Side-chain edits in a minibinder for an adenosylcobalamin biosynthesis protein

The starting design is an 83-residue minibinder with three helices, modelled against the bifunctional adenosylcobalamin biosynthesis protein from Roseobacteraceae.

Target sequence: MLPNLSLVLGGAASGKSLWAENHTLNSGLEPVYLATSRIFDDEIKIKINFHKKRRDHRWLNIEADAELQSALSQLQPTQAVLIDCATMWLTNQMMDEKDLQAAQADFLNAIRTCRAPVVVVSNEVGQGIVPDNAMARTFREAQGRLNIALADQADTVVLVTAGLPLVLKGTLA

Starting design: SNLTPEERREAWYERKMRMAQQLFIIQLKEWGPQDESVIDYGYMFHGYAREIYDRTKSELVKALARELMRLIEEAIERREASQ

Modelled complex:
């Protein structure tokens, strides 16, 4: 049985997305993919969708219009939703110049009130390069805070490296 | 100062192009072109830059949008060359 919230962390080319997809599919629930990217024309949409959909055609695909609450609130307990990824969501919030703390609270609340189990993919920060400008520091700190808050709310936290899961919190069952 | 609606729009375009470039560079440095999310950003920001390029009346904003698109295209090429 899939827990209410699973957090899947990983770095570059870690296999985190594939692992999270399989984790969601193994629930036996109807898999729902929630796209957090903003797509400005059909050509870009096709390229993004081709990259992601070619691996698995079973998924119901939905998009976040303005905020995750409206997309997640319509889901049912017979479904499981994959959000790939929280890092893209954060990038959108920064591009909109949102209050990042308020946006994070809304993100976590939308997940908490979702009737379907939620799996969230997020990028791990701190890979040895230290950015030297204010926006870089803001982004890294916000990503780190978001990962901490997601992990605190999550029932299961997994770090994927070399395609292999390391369970940081909870259990894989 | 009291900018016209057009002047505010062009200032907004410039700000967004500079922000998008900074964020793309940050993510590229943090995770590299092999990260699937970085490439998804690349496609997203490229589309955003193209839309602004088409709408702006500012040669400065056109140059910024073109430079952002060029940086993204280079990153995508590096990913493809290493595959």
């Amino acid at each position: 049985m899939l827990p209410n919230l699973s957090l899947v962390l990983g770095g570059a080319a870690s296999g985190k997305s594939l692992w999270a997809e399989n984790h969601t599919l193994n629930s036996g629930l109807e898999p729902v993919y929630l796209a957090t990217s903003r797509i400005f024309d059909d050509e870009i949409k096709i390229k993004i969708n081709f990259h992601k959909k070619r691996r698995d055609h079973r998924w119901l695909n939905i998009e976040a219009d303005a905020e995750l609450q409206s997309a997640l609130s319509q889901l049912q307990p017979t479904q499981a939703v994959l959000i790939d990824c929280a890092t893209m969501w954060l990038t959108n919030q920064m591009m909109d110049e949102k209050d990042l703390q308020a946006a994070q609270a809304d993100f976590l609340n939308a997940i908490r009130t979702c009737r379907a189990p939620v799996v969230v993919v997020s990028n791990e920060v701190g890979q040895g390069i230290v950015p030297d400008n204010a926006m870089a520091r803001t982004f890294r700190e916000a990503q780190g805070r978001l990962n901490i808050a997601l992990a605190d709310q999550a029932d299961t936290v997994v770090l994927v490296t070399a395609g292999l899961p390391l369970v940081l919190k909870g259990t894989l069952a | 100062s009291n900018l016209t609606p057009e002047e505010r729009r062009e200032a907004w375009y410039e700000r967004k192009m500079r922000m998008a470039q900074q964020l793309f560079i940050i993510q590229l440095k943090e995770w590299g072109p092999q990260d699937e999310s970085v490439i998804d950003y690349g496609y997203m920001f490229h589309g955003y830059a193209r839309e602004i390029y088409d709408r702006t009346k500012s040669e400065l904003v056109k140059a910024l949008a073109r430079e952002l698109m060029r940086l993204i295209e280079e990153a995508i090429e590096r990913r493809e060359a290493s595959q």

Helix 1 of the binder lies across target residues T91, M95, E97, M135 and F139. The following loop reaches the target's K16 and N123, and helix 2 rests against its F40, I48 and M88. All structures and changes in binding described here are computed, and none has been checked by experiment. Each variant is compared with the parent sequence, meaning the best design up to that point.

What happens when F45Y adds a hydroxyl to a ring on the binder's helix 2?

Prediction: Computed binding stays about level, and the edit is not kept. F45 lies against target T91 and M95, whereas tyrosine touches only M95. The T91 contact appears dispensable at this position.

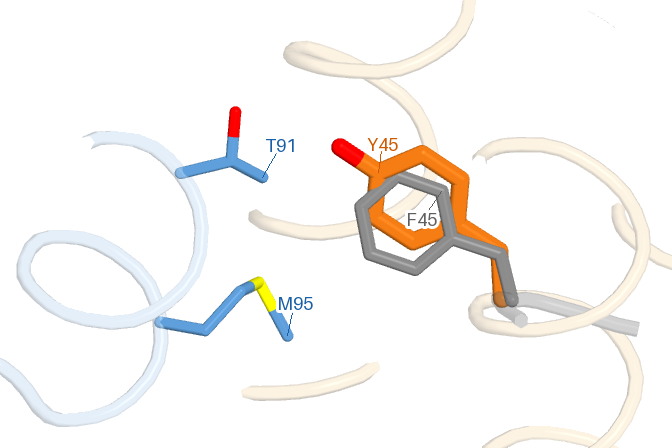
F45Y is shown with the old side chain in gray, the new one in orange, and target T91 and M95 in blue. Each close-up shows one of several predicted models, with close polar atoms joined by dashes; a bond that most other predictions lack is treated as absent in the text.

How does the larger ring of F45W fare?

Prediction: It roughly ties with the parent sequence, which stays in place. Tryptophan also keeps target M95 and gives up T91, suggesting that the site has room for different rings without rewarding the extra size.

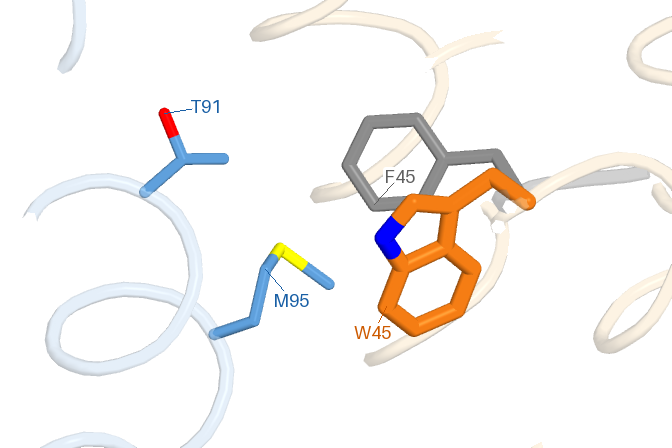
F45W is shown beside target T91 and M95.

What does A20V do in the binder's helix 1?

Prediction: The variant is a poorer predicted binder and is set aside. Both alanine and valine touch target M95, but farther along the helix, binder E30 and W31 lose their hydrogen bonds to the target backbone. New contacts elsewhere do not compensate. The branched side chain may need more room than M95 allows, nudging the helix out of position.

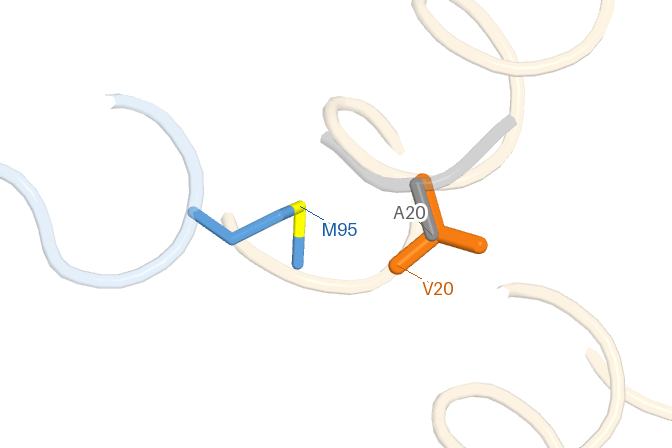
A20V is shown next to target M95.

Does removing a charge from helix 3 with R79Q matter?

Prediction: Computed binding hardly moves, so R79 stays. Either side chain only grazes target H51, as befits a peripheral position. Binder R50 gains salt bridges to target D41 and E43, with no evident net benefit.

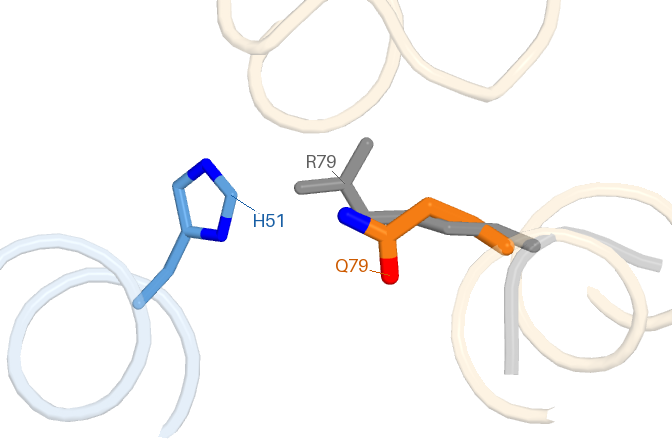
R79Q is shown with target H51.

What follows when A20K puts a long, charged side chain in helix 1?

Prediction: The variant comes out far behind in the prediction and is dropped. Alanine sits against target M95, but the lysine variant cannot be placed reliably on the target, so its contacts are unknown. Taken with valine, it suggests that this spot has room only for a small residue.

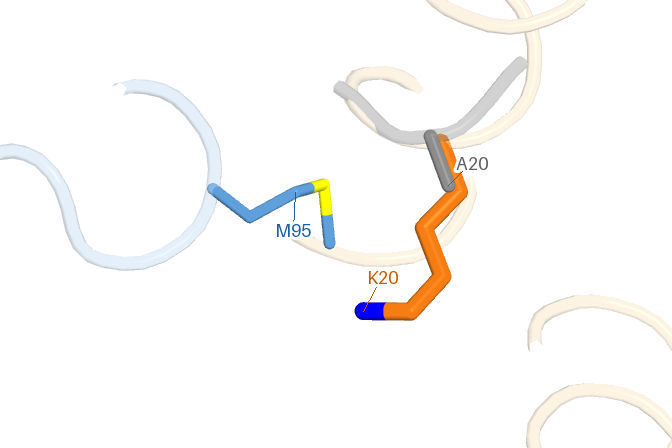
The site of A20K is shown with target M95.

How does K16M, which trades a binder charge for a nonpolar chain, compare?

Prediction: Computed binding goes down sharply, and lysine is retained. Binder K16 forms a salt bridge with target E97 and a hydrogen bond to the backbone of M95. Methionine rests against M95 but makes neither bond, so the lysine's amino group probably supplies something that nonpolar contact cannot replace.

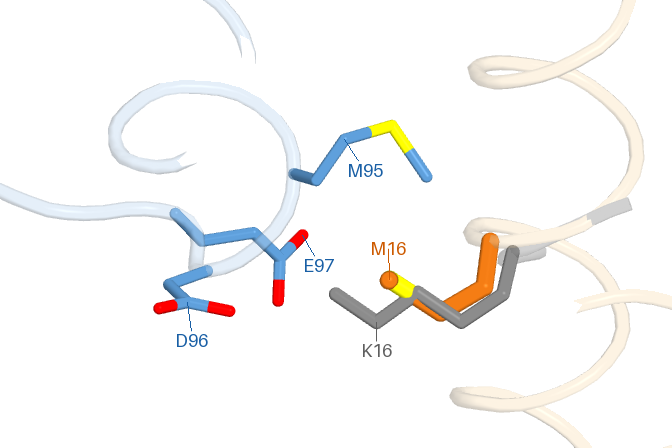
K16M is shown near target M95, D96 and E97.

What is the effect of shortening a helix 1 amide with Q27N?

Prediction: This is a poorer predicted binder, so Q27 remains. Glutamine hydrogen-bonds to target T91 while leaning on F139. Asparagine, one carbon shorter, keeps the bond but loses the ring contact. That loss may explain the result, perhaps along with asparagine's lower tendency to form helices.

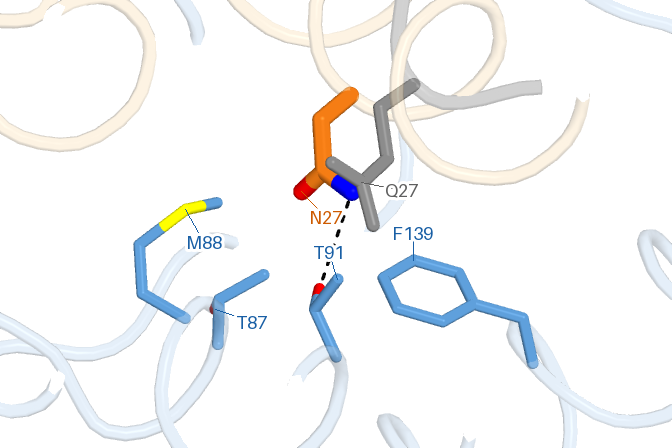
Q27N is shown among target T87, M88, T91 and F139.

Where does K16N, with its short polar side chain, leave the binder?

Prediction: It comes out behind in the prediction, and the edit is discarded. Asparagine only brushes target M95, lacking both the lysine's backbone hydrogen bond and its salt bridge to E97. Alongside K16M, this implies that the position needs reach and positive charge.

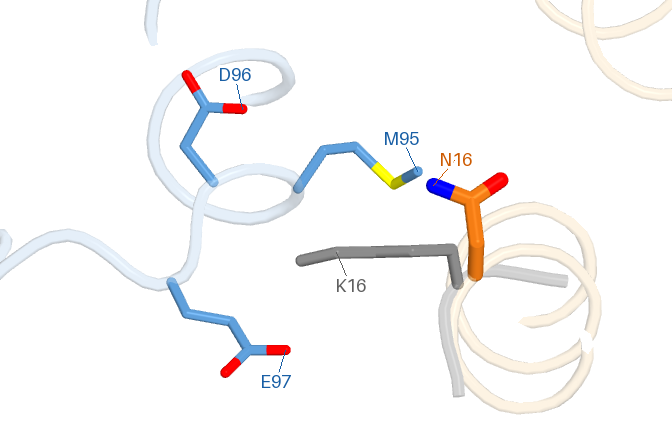
K16N is shown near target M95, D96 and E97.

What happens when E51M replaces an acid on the binder's helix 2?

Prediction: Computed binding goes up, and this variant becomes the parent sequence. Glutamate and methionine each make only glancing contact with target F40, so the local contacts do not explain the gain. A nonpolar chain may suit the surroundings of that ring better than a charge does. Contacts also rearrange around binder E30, W31 and D35.

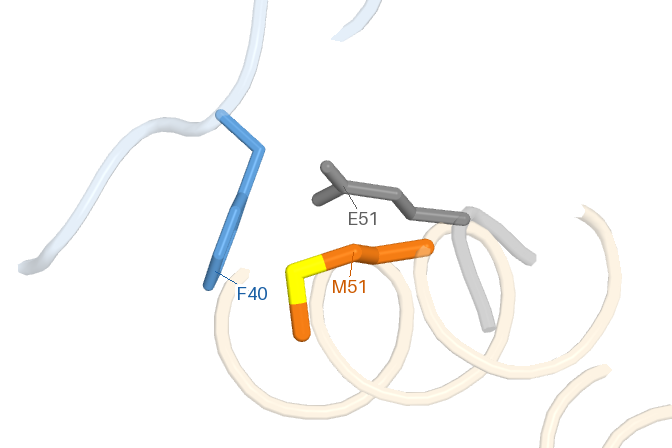
E51M is shown beside target F40.

With E51M in place, how does exchanging a ring for a flexible chain through F45M turn out?

Prediction: The variant is about even with the parent sequence and is not adopted. Phenylalanine's contacts with target T91 and M95 give way to a light touch on F40 and M95. As with tyrosine and tryptophan, the exact fit at position 45 seems to count for little.

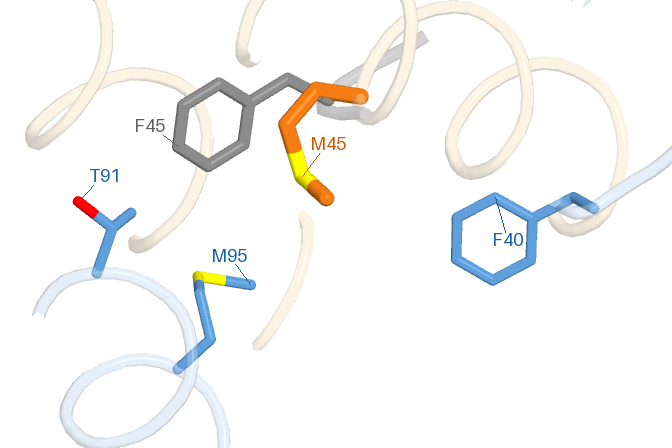
F45M is shown with target F40, T91 and M95.

What does the charge reversal R15E do on helix 1?

Prediction: Computed binding goes down, so arginine stays. Binder R15 forms a salt bridge with target E97, whereas glutamate brings a negative charge close to that same acid. Replacing attraction with repulsion is the likely cause.

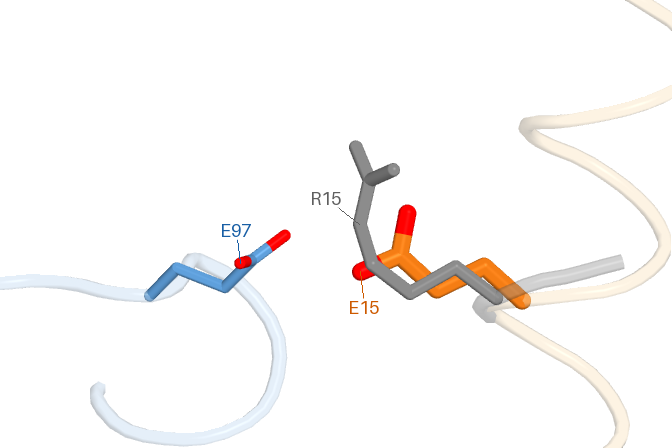
R15E is shown next to target E97.

How does Y41L, an aromatic-to-aliphatic edit in helix 2, fare?

Prediction: The variant is a better predicted binder, and Y41L joins E51M in the parent sequence. Tyrosine and leucine both lie against target M88. Elsewhere, binder K16 settles onto target M95, and binder E30 and W31 regain hydrogen bonds to the backbone of target G126 and E124, though some neighbouring contacts disappear. The smaller, helix-friendly leucine may let the binder seat more comfortably.

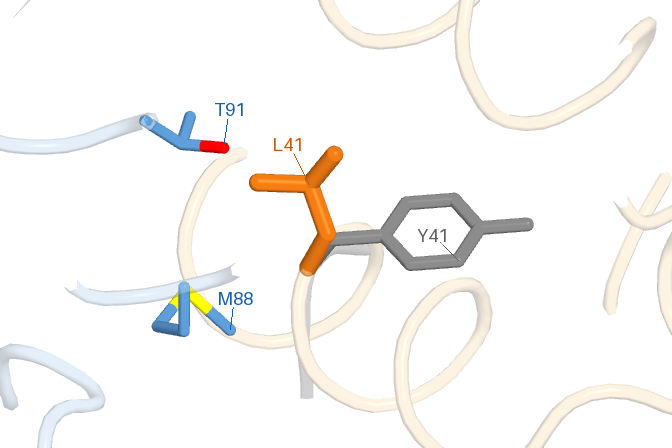
Y41L is shown with target M88 and T91.

What comes of E30T, near the end of the binder's helix 1?

Prediction: Computed binding is essentially unchanged, and E30 is kept. In the parent sequence, glutamate hydrogen-bonds to the backbone of target G126 and pairs with R140, while threonine merely skims V125. The contacts do not explain why so little changes, although such polar bonds may only just repay the cost of displacing water.

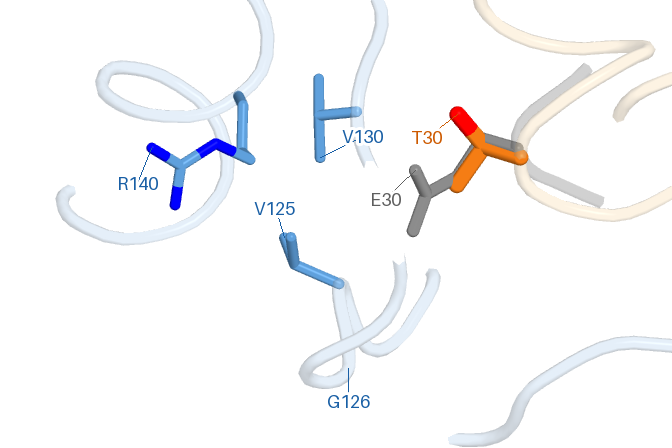
E30T is shown among target V125, G126, V130 and R140.

Does swapping one positive residue for another with R50K make a difference?

Prediction: The two designs come out about level, so the parent sequence stands. Binder R50 scarcely reaches target D41, and lysine has no consistent partner on the target, so there is probably little to lose here. A new salt bridge from binder E36 to target R54 brings no clear advantage.

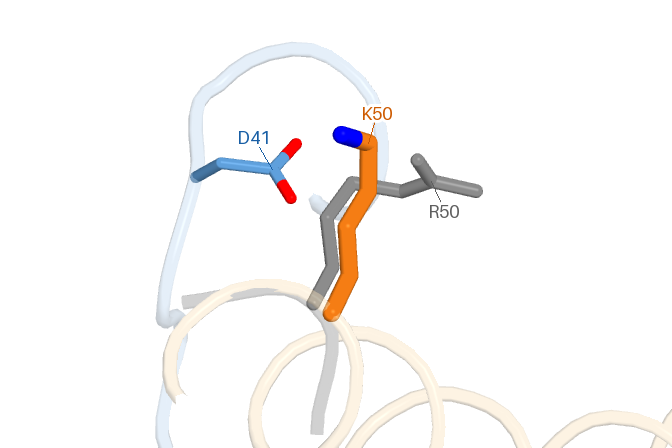
R50K is shown with target D41.

What happens when W31N puts a small amide in place of a large ring on helix 1?

Prediction: The variant falls behind in the prediction and is not carried forward. Tryptophan spans target T87, N123 and F139 and hydrogen-bonds to the backbone of E124. Asparagine only grazes A12 and N123, and binder D35 loses its hydrogen bond to N123. The ring probably fills this part of the site and helps position the adjoining binder loop.

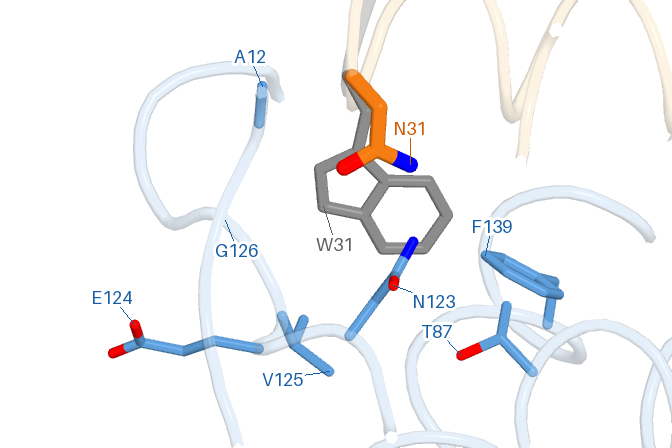
W31N is shown with nearby target residues, including A12, T87, N123, E124 and F139.

The best design overall carries Y41L/E51M and is a far better predicted binder than the starting design, with a confidently modelled interface.

Final design: SNLTPEERREAWYERKMRMAQQLFIIQLKEWGPQDESVIDLGYMFHGYARMIYDRTKSELVKALARELMRLIEEAIERREASQ

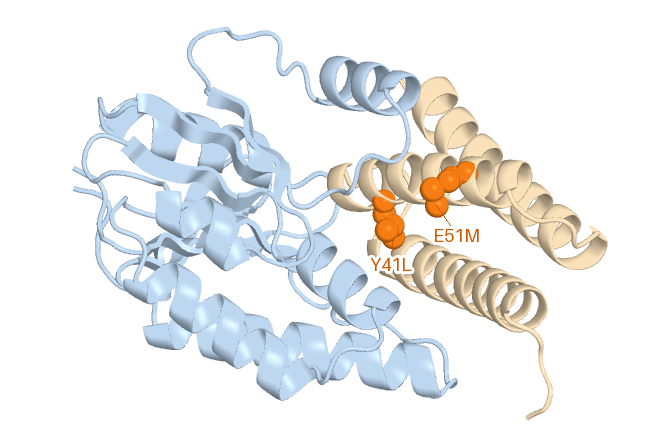
The whole final complex is shown with the target in pale blue, the binder in pale orange and the Y41L/E51M side chains as orange spheres.

On helix 1, the predictions favor long, positive side chains at binder positions 15 and 16 facing target E97, and a small alanine at 20 against M95. They also favor glutamine at 27, reaching both T91 and F139, and tryptophan at 31 beside T87, N123 and F139. Binder M19, L23 and I26 cover the nonpolar surface around target M95 and M135, although no variant tests them.

On helix 2, the predictions favor nonpolar, nonaromatic residues at two positions: leucine at 41 against target M88, and methionine at 51, which rests on target F40 in the final model. Binder positions 30, 45, 50 and 79 tolerate the replacements tried, without predicted gain. The changes the predictions disfavor are an acid at 15, a neutral residue at 16, added bulk at 20, and shorter side chains at 27 or 31.